A nanobody against a Neisseria branched-chain amino acid ABC transporter

A tryptophan, the only one in the target sequence, is the landmark of this site. It sits in a largely helical patch that mixes acidic side chains with arginines and small or aliphatic residues. The target is a branched-chain amino acid ABC transporter from Neisseria, possibly just one domain of it, and the binder is a nanobody.

Target sequence: MPNAYEEYQTALRQIDELMAYLRSHQSPACALAEEEDAVLIRLADWKTDLRPQHRAAMLEIGRYYQRYIESGGQS

Starting nanobody: QVQLVESGGGLVQPGGSLRLSCAASGFTLSKFGNYWVRQAPGKGPEWLSHMNRAGDLIKYTDSVKGRFTISRDNAKNTLYLQMNSLKPDDTAVYYCVAEDVFESGLYYWGQGTQVTVSS

Structure prediction before any mutation:
Amino acid sequence: MPNAYEEYQTALRQIDELMAYLRSHQSPACALAEEEDAVLIRLADWKTDLRPQHRAAMLEIGRYYQRYIESGGQS
Amino acid sequence: QVQLVESGGGLVQPGGSLRLSCAASGFTLSKFGNYWVRQAPGKGPEWLSHMNRAGDLIKYTDSVKGRFTISRDNAKNTLYLQMNSLKPDDTAVYYCVAEDVFESGLYYWGQGTQVTVSS
Repeated sequence: MPNAYEEYQTALRQIDELMAYLRSHQSPACALAEEEDAVLIRLADWKTDLRPQHRAAMLEIGRYYQRYIESGGQS
Repeated sequence: QVQLVESGGGLVQPGGSLRLSCAASGFTLSKFGNYWVRQAPGKGPEWLSHMNRAGDLIKYTDSVKGRFTISRDNAKNTLYLQMNSLKPDDTAVYYCVAEDVFESGLYYWGQGTQVTVSS
């Protein structure tokens, strides 16, 4: 099992990748852009203030990463 | 106790303006994501605007872009919604919402304030 600090370092990297992806792929004209906007706003707060004890947030970051990075490039 | 209290609603003519306030007590608004949400009769809730904790990233739903402005005064622990060019379709109860972005699913809601836009 990776230790809490390894999980935290992974989450920090995932935040950067997610923000880069969502900034480059947002559509100005669709309902999905509103959902993507909400995710981007949360990622900005996480990039600034995420700490290793924020395990629920790290899990949520991982779920967004799976959705947008691991799955989004396949559809 | 944790509380959000909206004020500033009322009756206004089309084309008019209102400024809503949301005073927070028992917690610091700038430690949370902040939203304005409205619910009109016969409709589901509509999430109008979102501000991050730092206040430097703000988003609006399309129906209010260019007409509504979210802002926050951290010294007064108060969130605002400036509403301009009001239309009858803006008639709704308006809620202030705070999200703990580190505790998924944790939201605090105010009681709401009624806005009625009618000639």

All structures and binding outcomes here are computed estimates, and none has been measured. Residues are numbered sequentially along each chain, without an antibody numbering scheme. Every change is made in the nanobody and judged against the working design, meaning the best one so far.

Trial 1. F102W enlarges a CDR3 phenylalanine that rests against the target's Trp46, Asp49, Leu50 and His54. Predicted affinity falls relative to the starting design, which stays in place. The model cannot settle on a bound arrangement for the variant, so there are no contacts to explain the loss.

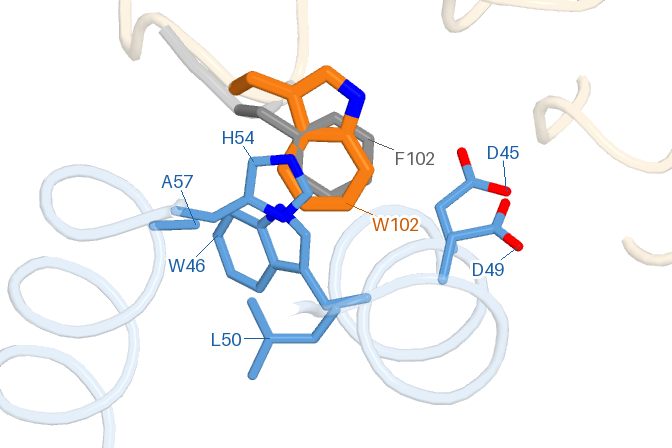
F102W beside the target's Trp46, Asp49, Leu50 and His54, with the old side chain gray, the new one orange and target residues blue. The close-ups each come from a single predicted structure, whose polar contacts are dashed; the text goes by what most predictions agree on, which may be fewer bonds.

Trial 2. R53F replaces a CDR2 arginine that lies along the target's Asp45 and Asp49, making a backbone hydrogen bond to the first and a salt bridge to the second. Per the model, this probably enhances recognition of the target greatly, and the variant becomes the working design. Phe53 keeps the backbone bond and still covers both aspartates. The binder's Lys31 takes over the salt bridge to Asp49, and its Val101 settles against the target's Trp46. A rigid, nonpolar ring may cover this stretch of helix better than a flexible arginine, with a neighbour supplying the charge.

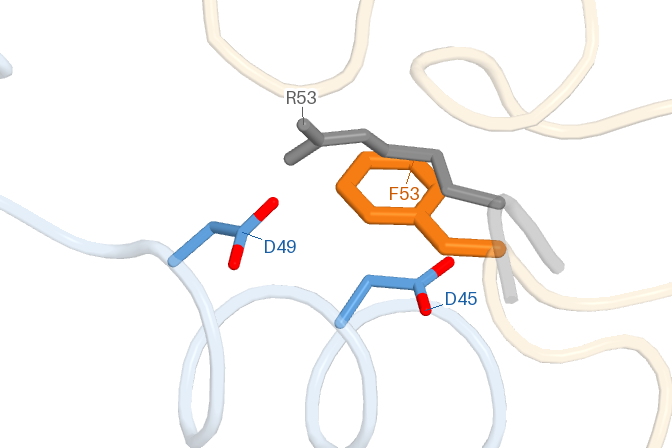
R53F with the target's Asp45 and Asp49.

Trial 3. F102W is tried with Phe53 present, the old ring again touching the target's Trp46, Asp49, Leu50 and His54. Computed binding comes out weaker than for the working design, and the change is dropped. The indole keeps those contacts and reaches the target's Ala57, but the salt bridge from the binder's Lys31 to Asp49 disappears. In this setting the extra surface apparently does not pay for the disturbance.

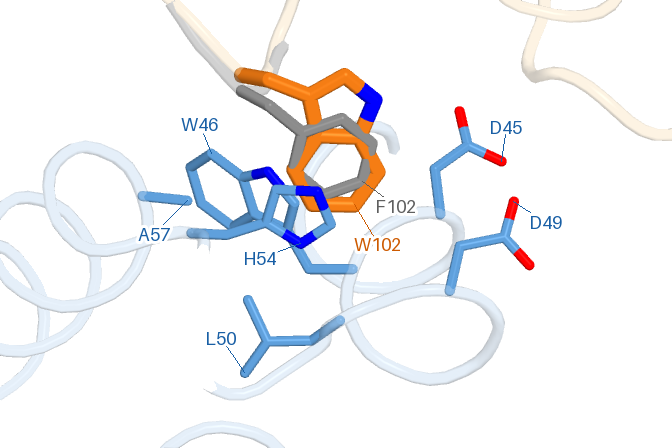
F102W among the target's Trp46, Asp49, Leu50, His54 and Ala57.

Trial 4. F53R restores arginine where the ring covers the target's Asp45 and Asp49, while Y107K replaces a CDR3 tyrosine that grazes the target's Arg42. The pair may render the binder far less potent, by prediction, and neither change is kept. Arg53 regains its salt bridge, but the binder loses the contacts from Lys31 to Asp49 and from Val101 to Trp46. Lys107 also brings a positive charge close to Arg42. Undoing trial 2 could account for much of the loss, and repulsion may add to it.

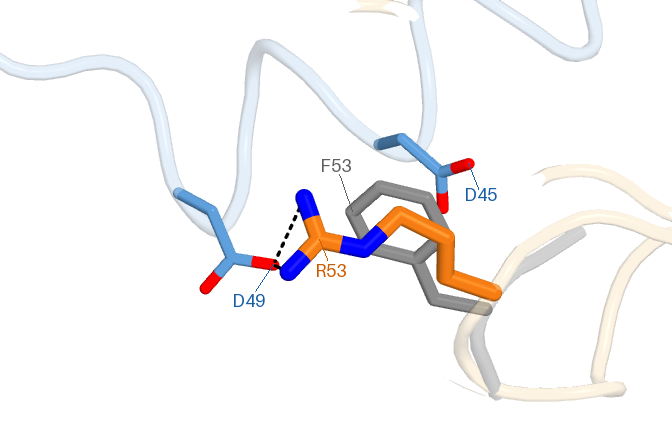
F53R with the target's Asp45 and Asp49.

Trial 5. S104G removes a CDR3 serine side chain that, in the working design, only brushes the target's Glu60. The binder is expected to bind about as before, so the serine stays. Glycine makes the same glancing contact, suggesting that the hydroxyl contributes little at this stage.

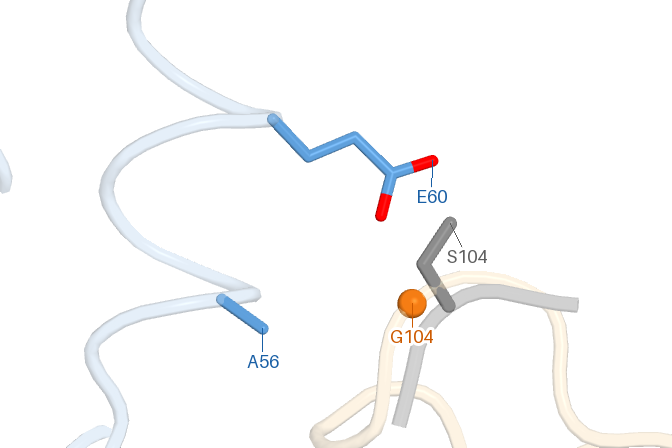
S104G near the target's Ala56 and Glu60.

Trial 6. F53Y adds a hydroxyl to the CDR2 ring lying over the target's Asp45 and Asp49. In the model this seems strongly unfavorable to binding, and Phe53 is retained. No reliable complex emerges, so the cause is uncertain. The ring's tip may lack room for another atom, or the hydroxyl may shed water without finding a partner.

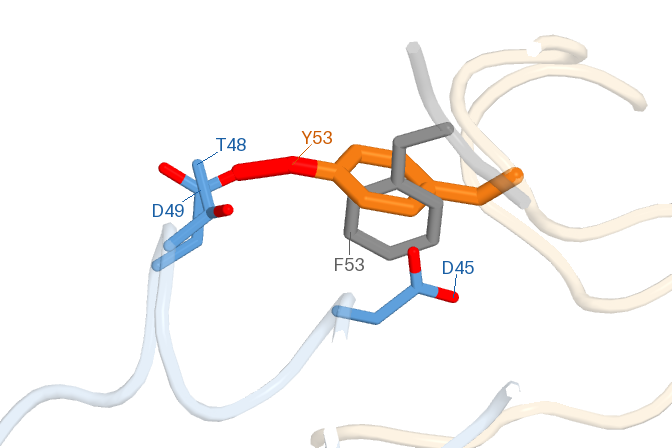
F53Y with the target's Asp45, Thr48 and Asp49.

Trial 7. N52S shortens a CDR2 asparagine in light contact with the target's Ile41, Ala44 and Asp45. Predicted affinity stays about level, and the change is not adopted. Serine still skims Ile41 and Asp45, while the binder's Leu57 slips off the target's Leu40. Neither small polar side chain appears to do much here.

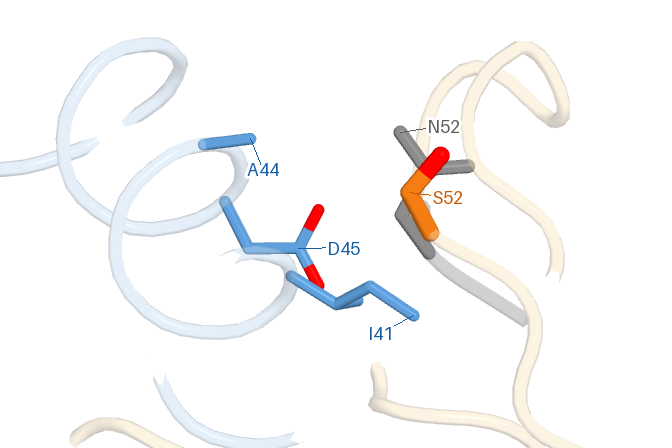
N52S near the target's Ile41, Ala44 and Asp45.

Trial 8. G33H adds a side chain at a CDR1 glycine with no persistent target contact, and F102W enlarges the ring against the target's Trp46, Asp49, Leu50 and His54. Per the model, the pair probably improves recognition, and both changes enter the working design. His33 lies against the target's Ile41 and Arg42 and hydrogen bonds to Asp45, while Trp102 reaches Ala57. The binder's Asn52 now presses on Asp45 and hydrogen bonds to it too. In exchange, the binder's Lys31 and Phe53 leave Asp49, and its Leu57 leaves Leu40. Since F102W alone scored as a loss in trial 3, the gain probably depends on histidine filling an empty space, though the two may cooperate.

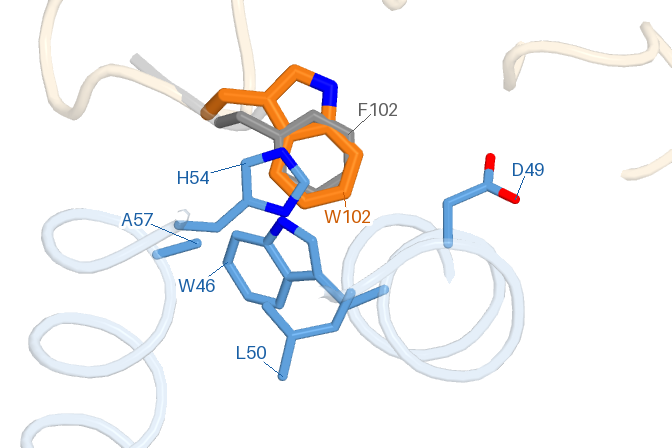
F102W with the target's Trp46, Asp49, Leu50, His54 and Ala57.

Trial 9. F53G strips away the CDR2 ring, at a residue that now leans on the target's Asp45 and bonds to it through the backbone. Modelled binding comes out far weaker, and the ring stays. The variant cannot be placed on the target with any certainty. Glycine could still offer the backbone bond, so the likely costs are lost surface and a floppier loop.

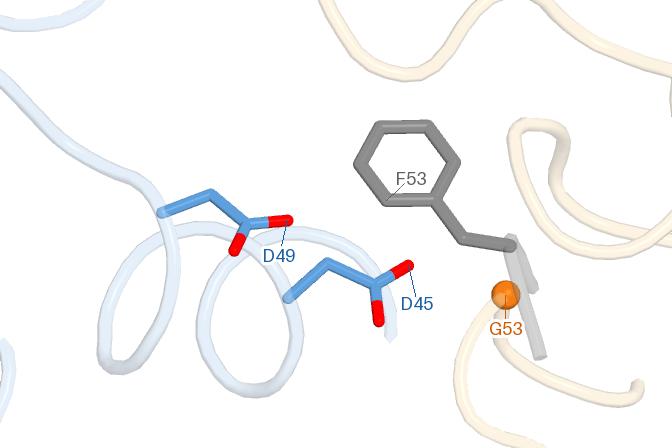
F53G with the target's Asp45 and Asp49.

Trial 10. E103Y and Y107Q alter CDR3 residues that skim the target's Ala56 and Arg42, respectively. Together they may make the binder less potent, according to the prediction, and both are discarded. Neither new side chain holds a lasting contact, although the binder's Val101 now meets Arg42. These small differences do not clearly explain the loss or assign it to either change.

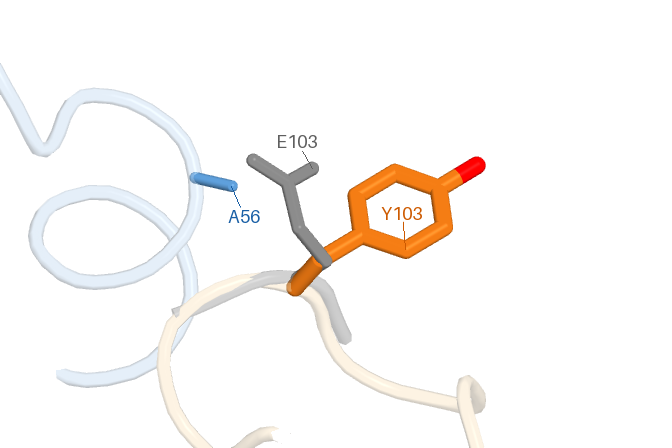
E103Y near the target's Ala56.

Trial 11. E99K reverses the charge of the CDR3 glutamate that forms a salt bridge with the target's Arg42. The binder is predicted to bind far less avidly, so Glu99 remains. The model finds no convincing way to dock the variant. The simplest reading is that an attraction to Arg42 has become a repulsion.

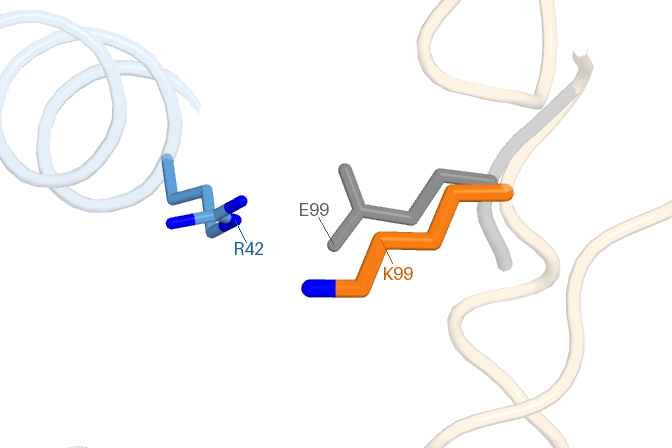
E99K overlaid on the earlier design's pose, with the target's Arg42.

Trial 12. K59H replaces a CDR2 lysine that runs along the target's Asp37 and Ile41. The change seems inconsequential for computed binding, and the lysine is kept. Histidine holds on to Asp37 and trades Ile41 for Glu34. The lysine's starting salt bridge to Asp37 is already absent in the working design, which may be why its charge is dispensable.

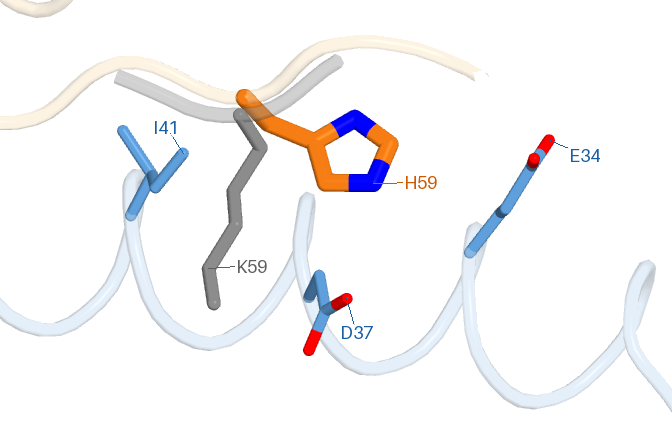
K59H with the target's Glu34, Asp37 and Ile41.

Trial 13. V101I adds a carbon to a CDR3 valine whose backbone hydrogen bonds to the target's Trp46. Predicted affinity rises, and this variant becomes the working design. Ile101 preserves the bond and fits against both Trp46 and Arg42, while the binder's His33 now also rests on Asp45. The longer side chain plausibly fills the space between the indole and the arginine's aliphatic stem without altering the loop's branched character.

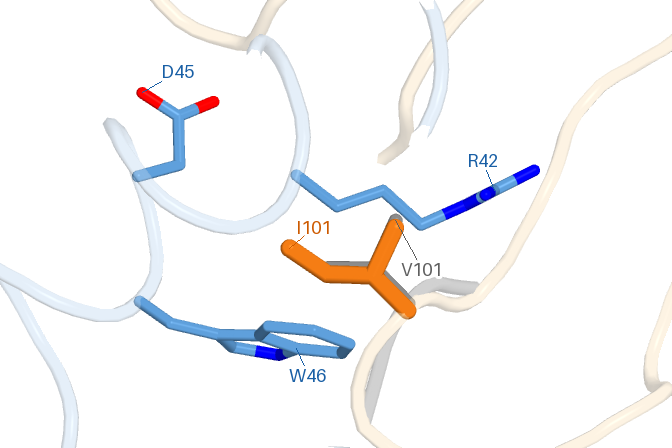
V101I with the target's Arg42, Asp45 and Trp46.

Trial 14. L57K puts a charge in place of the CDR2 leucine nestled against the target's Ile41. Per the model, this probably impairs recognition severely, and it is rejected. No trustworthy bound structure results. A flexible, charged side chain is presumably a poor substitute for leucine against a hydrophobic patch.

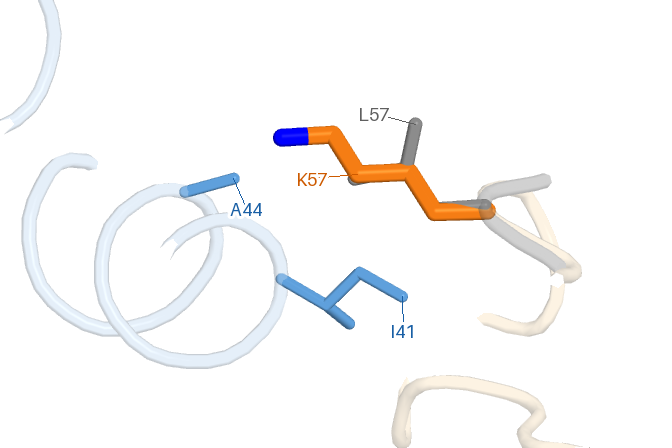
L57K overlaid on the earlier design's pose, with the target's Ile41 and Ala44.

Trial 15. Y35F removes the CDR1 hydroxyl that hydrogen bonds to the target's Arg42, and F53N exchanges the ring on the target's Asp45 for a small amide. Computed binding comes out far weaker, and neither change is carried forward. Phe35 merely grazes Arg42. Asn53 keeps the backbone bond but loses the close fit against Asp45, and the binder's His33 loosens there too. Either change could be responsible, although the other substitutions at position 53 make the missing ring a likely contributor.

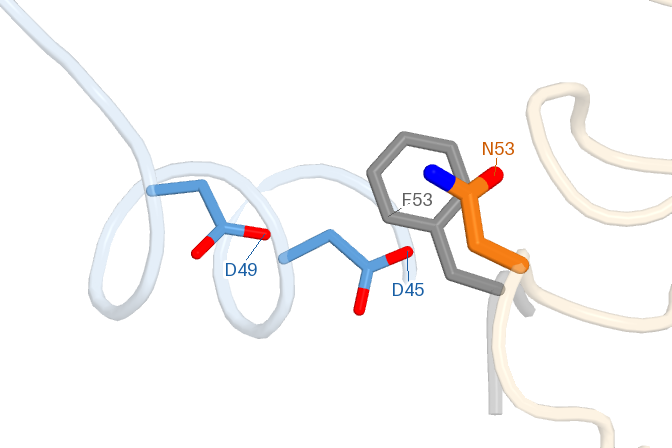
F53N with the target's Asp45 and Asp49.

Trial 16. H33G and W102F reverse trial 8, removing the histidine from the target's Ile41, Arg42 and Asp45 and shrinking the ring that spans Trp46 to Ala57. The prediction is that this may leave the binder less potent, so the working design stands. Gly33 holds no contact, Phe102 falls short of Ala57, and the binder's Asn52 lets go of Asp45. The binder's Phe53 regains Asp49 and its Ile101 meets Asp45, evidently without compensating. The pair thus seems useful alongside Ile101 too, though its members are not separated here.

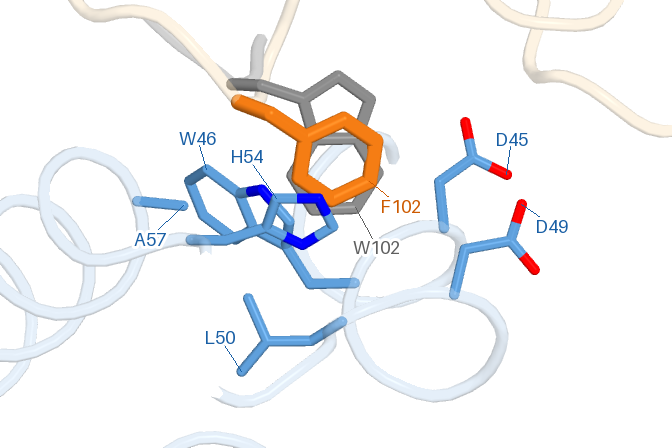
W102F with the target's Trp46, Asp49, Leu50, His54 and Ala57.

Trial 17. N52D and F53E put carboxylates at adjacent CDR2 positions, both of which touch and hydrogen bond to the target's Asp45. The binder is expected to bind far less avidly, and both changes are set aside. The model gives no dependable complex. Repulsion from the target's Asp45 and Asp49 is a likely cause, but it cannot be separated from losing the ring.

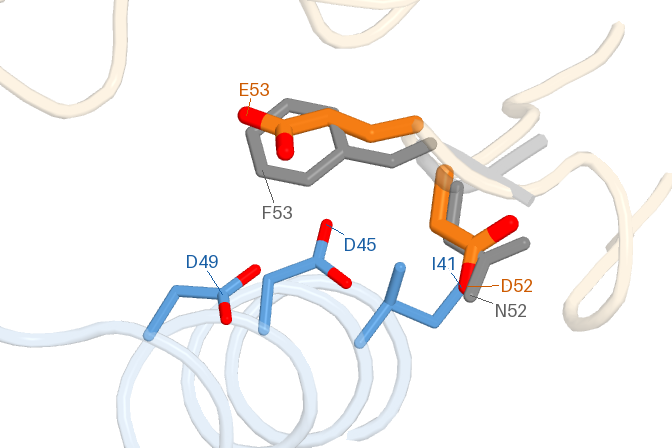
N52D and F53E with the target's Ile41, Asp45 and Asp49.

Trial 18. L57A trims the CDR2 leucine on the target's Ile41 to a methyl group. This seems strongly unfavorable to predicted binding, and Leu57 stays. Alanine scarcely reaches Ile41, and the nanobody shifts on the target. Its His33 fits less closely against Asp45, and its Ser104 loses a hydrogen bond to Glu60 that the working design makes. Together with L57K, this suggests that a bulky hydrophobic contact here steadies the whole interface.

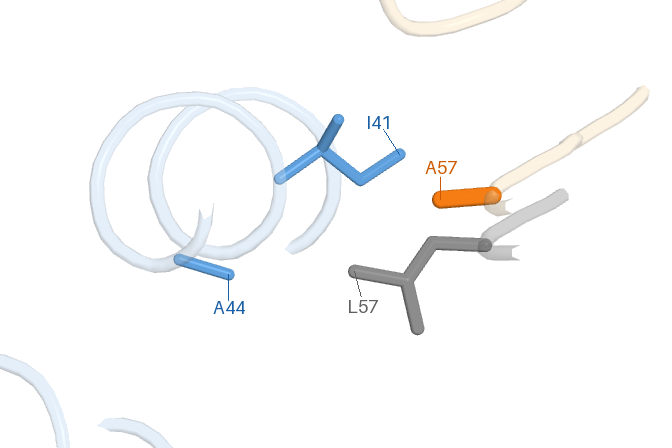
L57A with the target's Ile41 and Ala44.

Trial 19. E99D shortens the CDR3 glutamate that both lies against the target's Arg42 and forms a salt bridge with it. Predicted affinity falls sharply, and the glutamate is retained. Asp99 still makes the salt bridge but loses the close side-chain contact, and the binder's Tyr35 no longer hydrogen bonds to Arg42. Charge alone appears insufficient, and glutamate's reach may hold the arginine where the tyrosine can meet it.

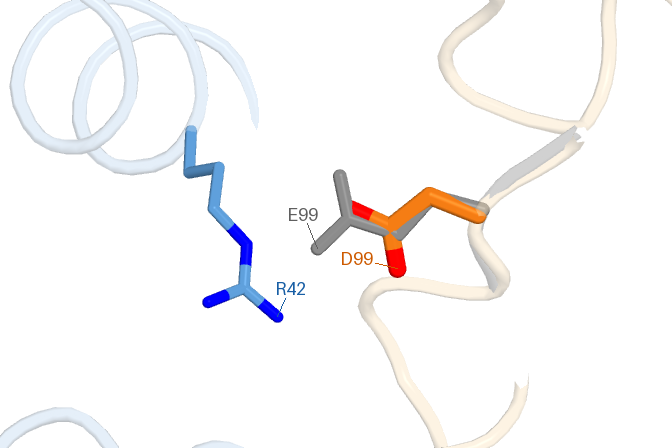
E99D with the target's Arg42.

The best design overall is the one from trial 13, carrying G33H, R53F, V101I and F102W. It is predicted to bind far better than the starting nanobody, and its interface is modelled with confidence.

Final nanobody: QVQLVESGGGLVQPGGSLRLSCAASGFTLSKFHNYWVRQAPGKGPEWLSHMNFAGDLIKYTDSVKGRFTISRDNAKNTLYLQMNSLKPDDTAVYYCVAEDIWESGLYYWGQGTQVTVSS

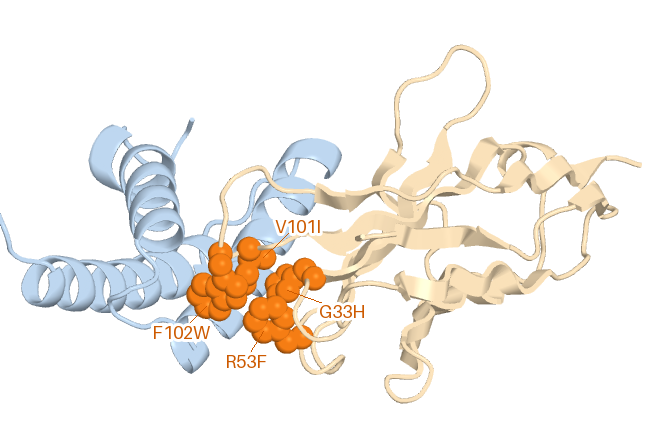
The whole final complex, with the target pale blue, the binder pale orange and side chains that differ from the start shown as orange spheres.

The predictions favor a binder that closely surrounds the target's Ile41, Arg42, Asp45 and Trp46. For Ile41, they favor a bulky hydrophobic residue, Leu57, supported by the binder's His50. For Arg42, they favor a full-length glutamate at binder position 99, with hydrogen bonds from the binder's Tyr35 and Tyr107, although neither tyrosine was tested alone. Asp45 is best served by the nonpolar ring of the binder's Phe53, with His33 and Asn52 as hydrogen-bond partners. Trp46 is met by the binder's Ile101 and by a large aromatic at position 102, where tryptophan appears in an improvement only together with His33.

Binder positions 59 and 104 look more forgiving, as did 52 before it engaged Asp45, though each was tested with just one single substitution in an earlier design. The predictions argue against positive charge near the target's Arg42, acids facing its Asp45 and Asp49, and a shorter acid at binder position 99. They also disfavor a small or charged residue at binder position 57, and every alternative tried to phenylalanine at 53, even tyrosine.